Binder mutations against a bacterial lumazine-binding protein

The target was a bacterial lumazine-binding protein, or possibly one domain of it: MTNTTYVQEYHAIVEVLSKYNEGGKKADSTIMRPAFSSQATIFGVDVDNKLTGGPIQGLFDVIDNVFHPSPEAKAAIARIDIVGTAASARIDTDDISGFRFTDFFNLLKVEGKWTVVSKIYHTHPSA

The starting design was an 81-residue minibinder: QTLEEIERNLRRAMRFALKLQVEAGIITEEEKEALLGDPDAEAAAEEILEAAEGEELSWAIEMAIEQIKRLLSEYRRAKAQ

The site on the target combined a helical stretch, including G58, L59, D61, V62, N65 and V66, with strands carrying I42, D46, T52, F99, F101 and Y121. Nearby loops supplied F67, H68, S97 and G98. All the structures here were computer models, and the effects on binding were predicted from them rather than measured.

The binder started out using two helices. On helix 1, its N9 lay against target H68, its R12 hydrogen bonded to the backbone of target D64 and F67, and its F16 rested on the target helix. Helix 4 presented W59, E62, M63, E66, Q67 and R70 to the site. Each variant below was made from the best design up to that point, which I call the baseline, and compared with it. Mutations always refer to the binder.

W59Y, on helix 4, made predicted binding much stronger. The tryptophan had contacted target I42, T52, G58, L59, V62 and Y121, with a hydrogen bond to Y121. Tyrosine stayed against I42, G58, V62 and Y121 and picked up G53, but lacked the hydrogen bond. The smaller ring may have fitted more comfortably between the target's helix and strands, though the contacts alone did not explain so large a gain. This variant became the baseline.

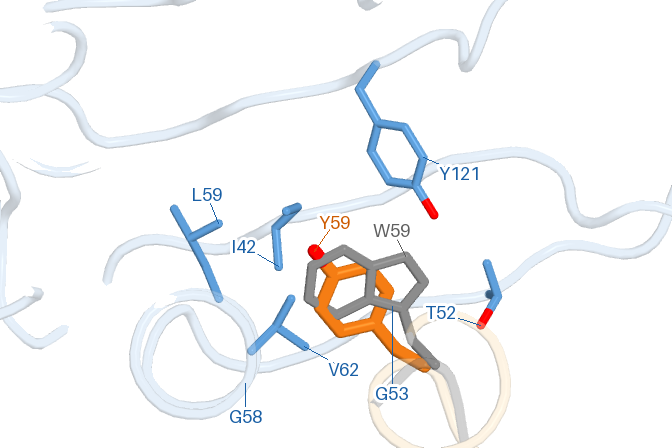
W59Y among target I42, G53, G58, V62 and Y121, with the old side chain in gray, the new one in orange and target residues in blue. These views use one predicted model apiece and draw its polar contacts as dashes; some don't hold up in repeat predictions, and the text doesn't count them.

R70S, farther along helix 4, was predicted to destabilize the complex severely. In the baseline, the arginine lay over target G98 and hydrogen bonded to target H68 and the S97 backbone. With serine, the binder could not be placed reliably, so there were no new contacts to inspect. Serine was probably too short to cover this loop, and the mutation was dropped.

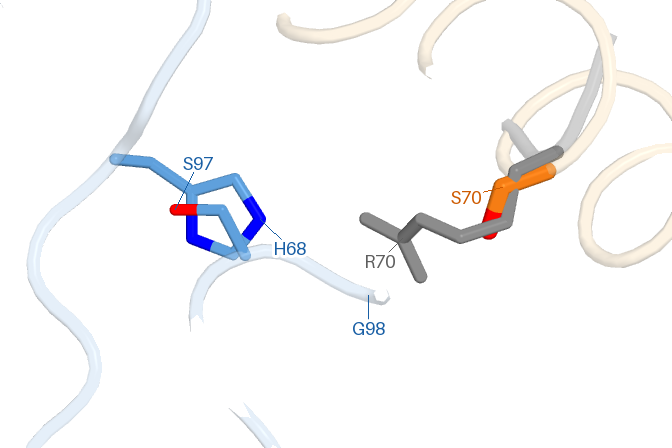
R70S beside target H68, S97 and G98.

The double mutation L57G/M63S was expected to hurt. Binder L57, in a loop, had only grazed target T52, and glycine made no consistent contact. On helix 4, M63 had reached target V62, F99 and F101, whereas serine reached only V62. Binder R70 also lost its hydrogen bond to target H68. Uncovering the phenylalanines was a plausible cost, but a more flexible loop could have contributed too. Neither mutation was kept.

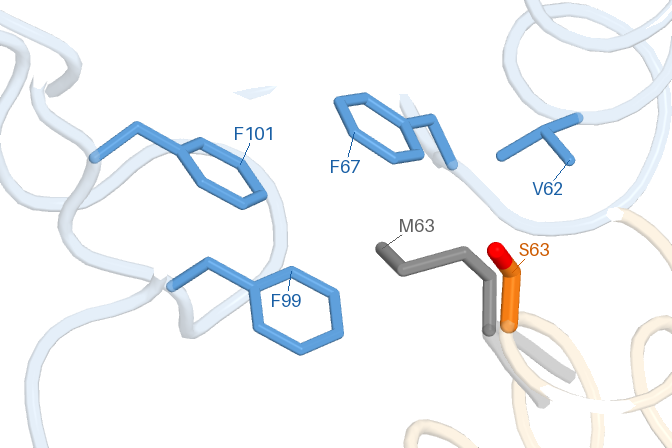
M63S with target V62, F67, F99 and F101.

With A60P, predicted binding was stronger. Alanine at this helix 4 position had brushed target V62, and proline lightly touched both G58 and V62. That small difference hardly accounted for the gain. Proline restricts the backbone and is often tolerated near the start of a helix, so it may have steadied the segment carrying binder Y59. P60 joined the baseline.

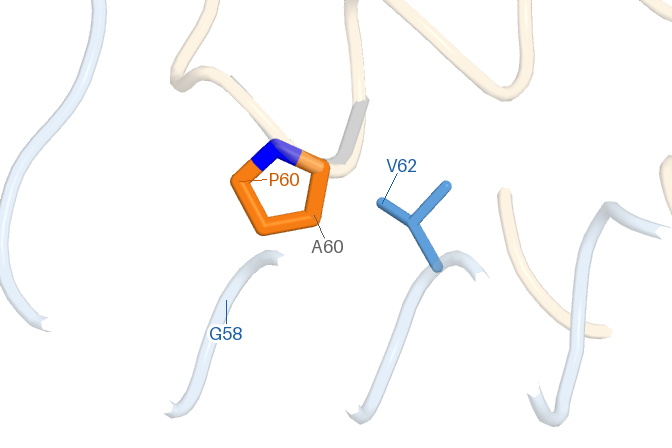
A60P next to target G58 and V62.

A64L, a turn farther along the same helix, was expected to hurt badly. The alanine had made only marginal contact with target V66, and the leucine variant gave no dependable binding arrangement. Light contact need not mean spare room, and leucine may simply have been too bulky for the gap. The baseline kept alanine.

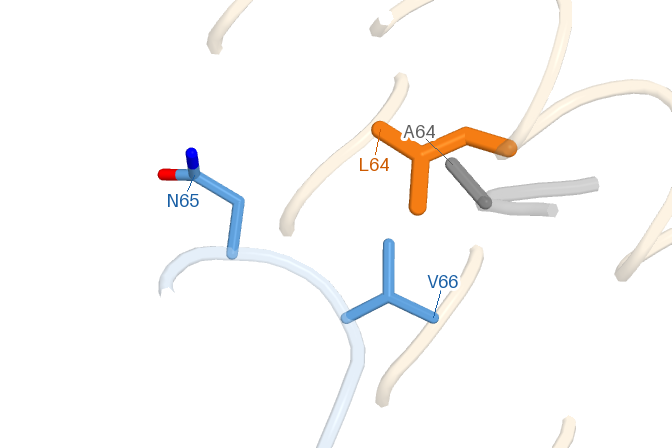
A64L near target N65 and V66.

N9L, on helix 1, left predicted binding about the same. Leucine leaned on target H68 as asparagine had, and binder R12 gained a hydrogen bond to the backbone of target N65. The histidine contact seemed to accept either a polar or a nonpolar side chain of this size. The mutation was not carried forward.

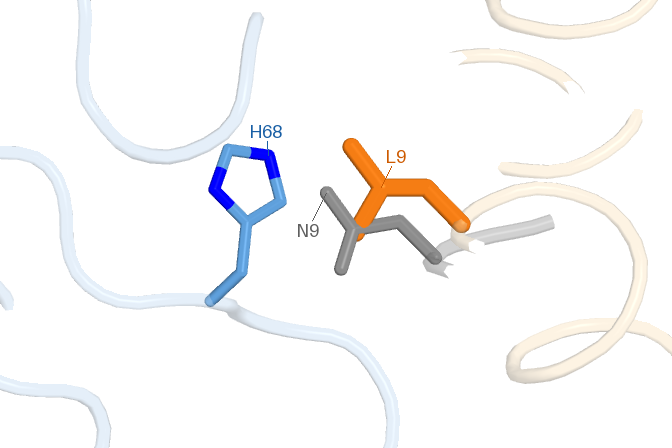
N9L alongside target H68.

For F16I, also on helix 1, predicted binding was much weaker. Phenylalanine had spread across target D61, N65 and V66, while isoleucine touched only V66, and the binder shifted. Its Y59 gained contact with target T52 and a hydrogen bond to Y121, and its P60 met target D61. Binder E62 also moved away from the like charge of target D46. However, binder N9 left target H68, and R12 lost its bond to the target D64 backbone. The broad ring probably seated helix 1 in a way that a shorter, branched side chain could not. F16 stayed.

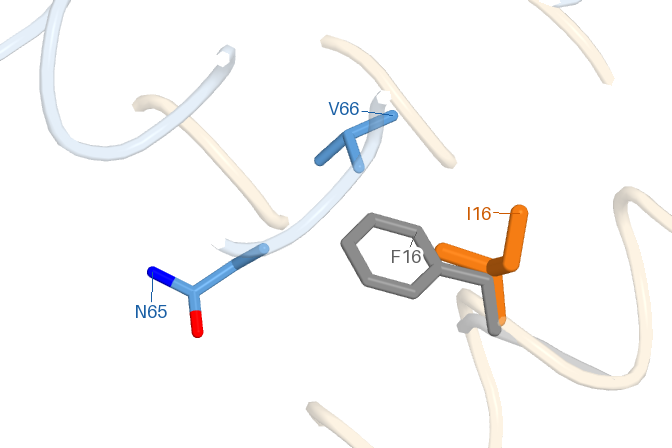
F16I with target N65 and V66, the old binder laid onto the new pose.

E62D, on helix 4, was predicted to destabilize the complex. Glutamate had sat against target D46 despite their shared negative charge. Aspartate, one methylene shorter, lost that packing but remained close to the charge, so it apparently kept the repulsion without the compensating contact. Glutamate was retained.

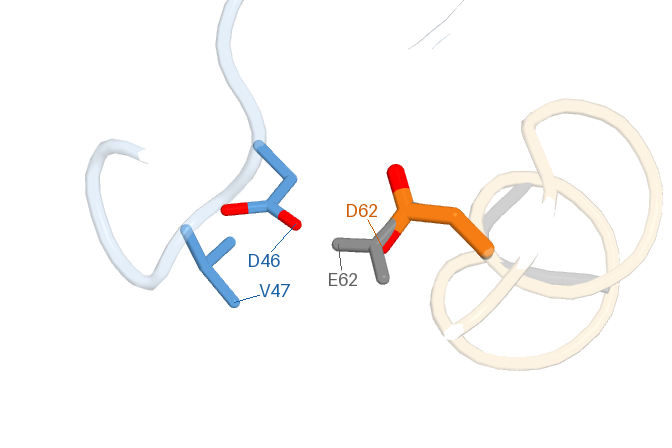
E62D beside target D46 and V47.

R70I was predicted to stabilize the complex. In this baseline, the arginine contacted target G98 and hydrogen bonded to the S97 backbone. Isoleucine gave up the bond but covered both G98 and F99. Taken with the serine result, this suggested that the position depended more on nonpolar bulk against the target than on charge or hydrogen bonding. I70 went into the baseline.

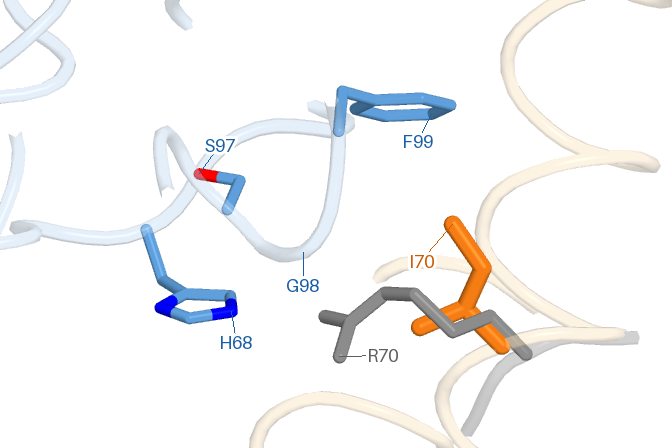
R70I with target H68, S97, G98 and F99.

Combining two helix 4 mutations, A64W/E66Y, made predicted binding far weaker. Binder A64 had just reached target V66, and binder E66 had rested on target F99. The variant had no trustworthy docked structure. Crowding at position 64 would fit the leucine result, but this pair could not show how much each mutation contributed. Both were discarded.

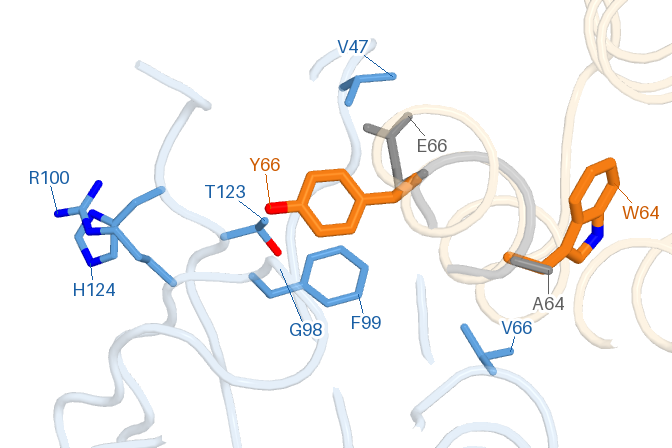
A64W/E66Y laid onto the earlier design's pose, near target V47, V66, F99 and R100.

Q67V, on helix 4, was expected to hurt a great deal. Glutamine had lain against target V66 and F99 while hydrogen bonding to the backbone of V66 and S97. Valine preserved the packing, but its side chain could form no such bonds. Elsewhere, binder Y59 lost a backbone hydrogen bond with target T52 and its contact with target L59, and binder M63 lost target F101. The glutamine amide therefore seemed to help position the whole helix, and it stayed in the baseline.

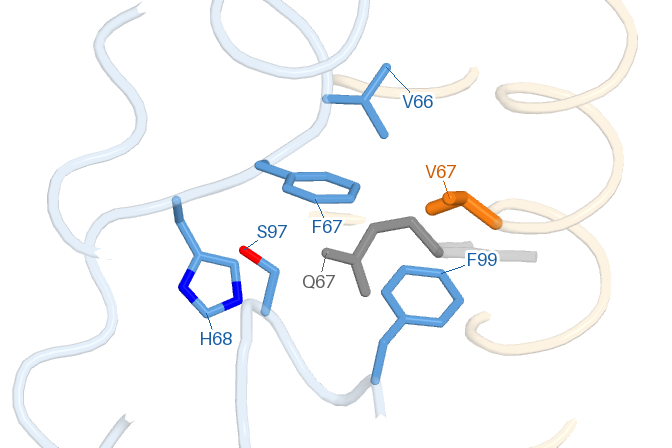
Q67V among target V66, F67, H68, S97 and F99.

Q67R gave weaker predicted binding. Arginine contacted target V66, S97 and F99, kept the hydrogen bond to the S97 backbone and added one to H68, while binder R12 gained contact with target N65. The bond to the target V66 backbone was gone, however. Preserving part of the backbone bonding may explain why arginine cost less than valine. It was not adopted.

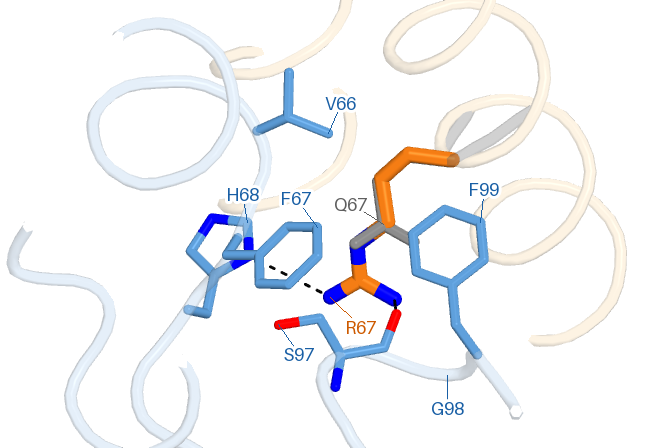
Q67R with target V66, H68, S97, G98 and F99.

A64W on its own was predicted to destabilize the complex greatly. In place of alanine's light touch on target V66, there was again no reliable placement of the binder. Tryptophan was thus enough for a large loss without E66Y, whose own effect remained unknown. As with leucine, lack of space was the likely cause, and A64 stayed.

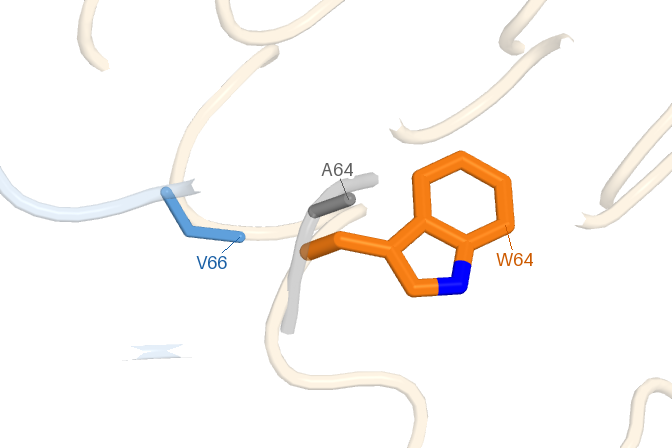
A64W laid onto the earlier design's pose, beside target V66.

With M63H, predicted binding was far weaker. Methionine had nestled among target V62, F99 and F101, but the histidine variant could not be docked with any certainty. A flexible, nonpolar chain probably suited this hydrophobic patch better than a rigid, polar ring, which also agreed with the variant containing M63S. The baseline was unchanged.

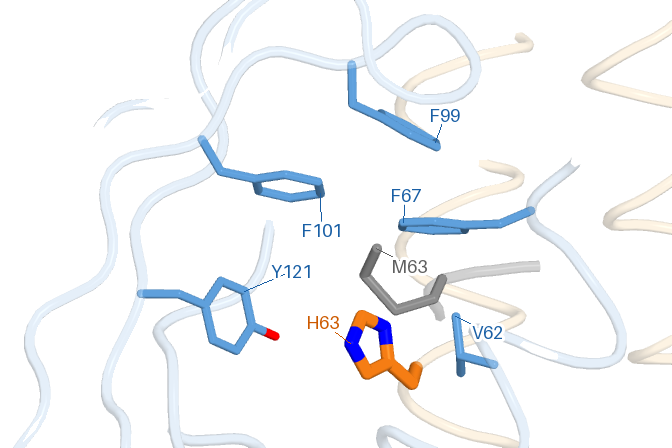
M63H among target V62, F67, F99, F101 and Y121.

Q1M/R12K was expected to help. At the binder's N terminus, glutamine had made no lasting contact, whereas methionine settled against target H68. On helix 1, lysine kept arginine's hydrogen bonds to the backbone of target D64 and F67 and added contact with N65. Binder E66 also reached target V47. Either mutation, or both, could have produced the gain, and they entered the baseline together.

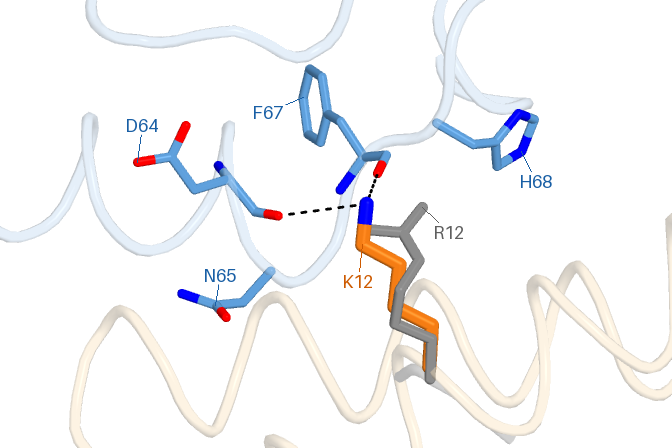
R12K with target D64, N65, F67 and H68.

Q67D was predicted to destabilize the complex sharply. Aspartate still touched target V66 and F99 but lost the hydrogen bonds to the V66 and S97 backbone. It is shorter than glutamine and, when charged, has no side-chain hydrogen to donate, which likely explained this. Binder K12 also lost its bond to the target D64 backbone, and binder Y59 lost target G53 and L59. Glutamine was kept.

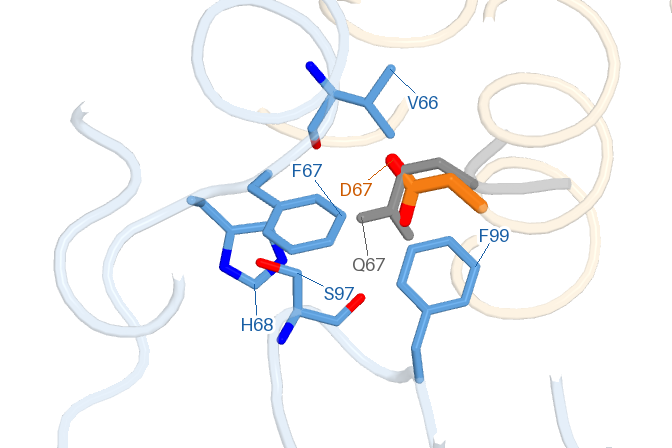
Q67D near target V66, F67, H68, S97 and F99.

Q67I made predicted binding much weaker. Isoleucine contacted target V62 as well as V66 and F99, but glutamine's hydrogen bonds vanished and the binder moved. Its M1 traded target H68 for G98, its N9 hydrogen bonded to H68 instead of packing there, and its K12 met target V66 while losing the bond to the D64 backbone. Extra hydrophobic contact apparently could not replace the amide, and the mutation was set aside.

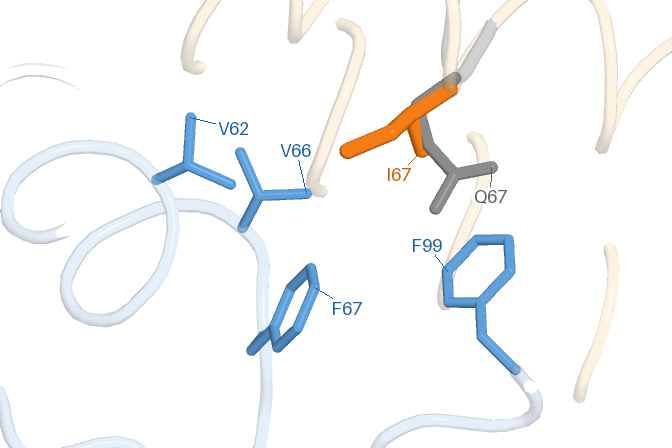
Q67I with target V62, V66, F67 and F99, the old binder laid onto the new pose.

The best design overall carried Q1M/R12K/W59Y/A60P/R70I. Its interface was modelled with confidence, and its predicted binding was much stronger than that of the starting design.

Its sequence was: MTLEEIERNLRKAMRFALKLQVEAGIITEEEKEALLGDPDAEAAAEEILEAAEGEELSYPIEMAIEQIKILLSEYRRAKAQ

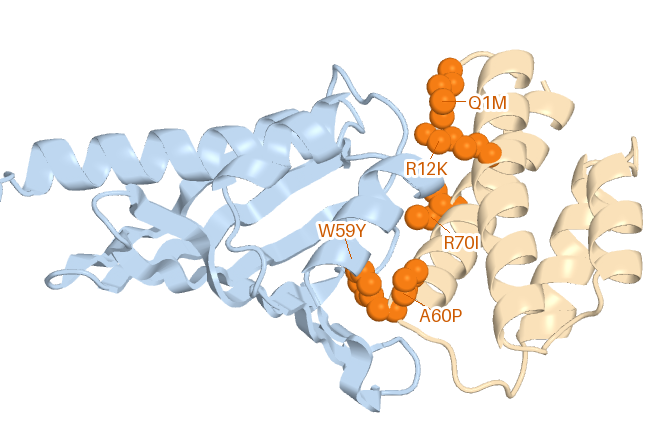
The whole final complex, with the target in pale blue, the binder in pale orange and the side chains that differ from the start as orange spheres.

For this target, the predictions favored a largely hydrophobic face on binder helix 4 with a well-placed amide. That meant tyrosine over tryptophan at 59, methionine at 63 against target V62, F99 and F101, and isoleucine at 70 over target G98 and F99. Glutamine at 67, bonding to the backbone of target V66 and S97, outranked every replacement tried. Supporting these, the preferred binder residues were proline at 60, glutamate over aspartate at 62, and a small alanine at 64.

On binder helix 1, the predictions favored phenylalanine at 16 across the target helix. Lysine at 12, reaching the target backbone, was favored as a pair with methionine at 1, and position 9 accepted asparagine or leucine. The binder changes they argued against most strongly were added bulk at 64, histidine at 63, serine at 70, loss of the ring at 16, and any side chain at 67 that gave up hydrogen bonding to the target backbone.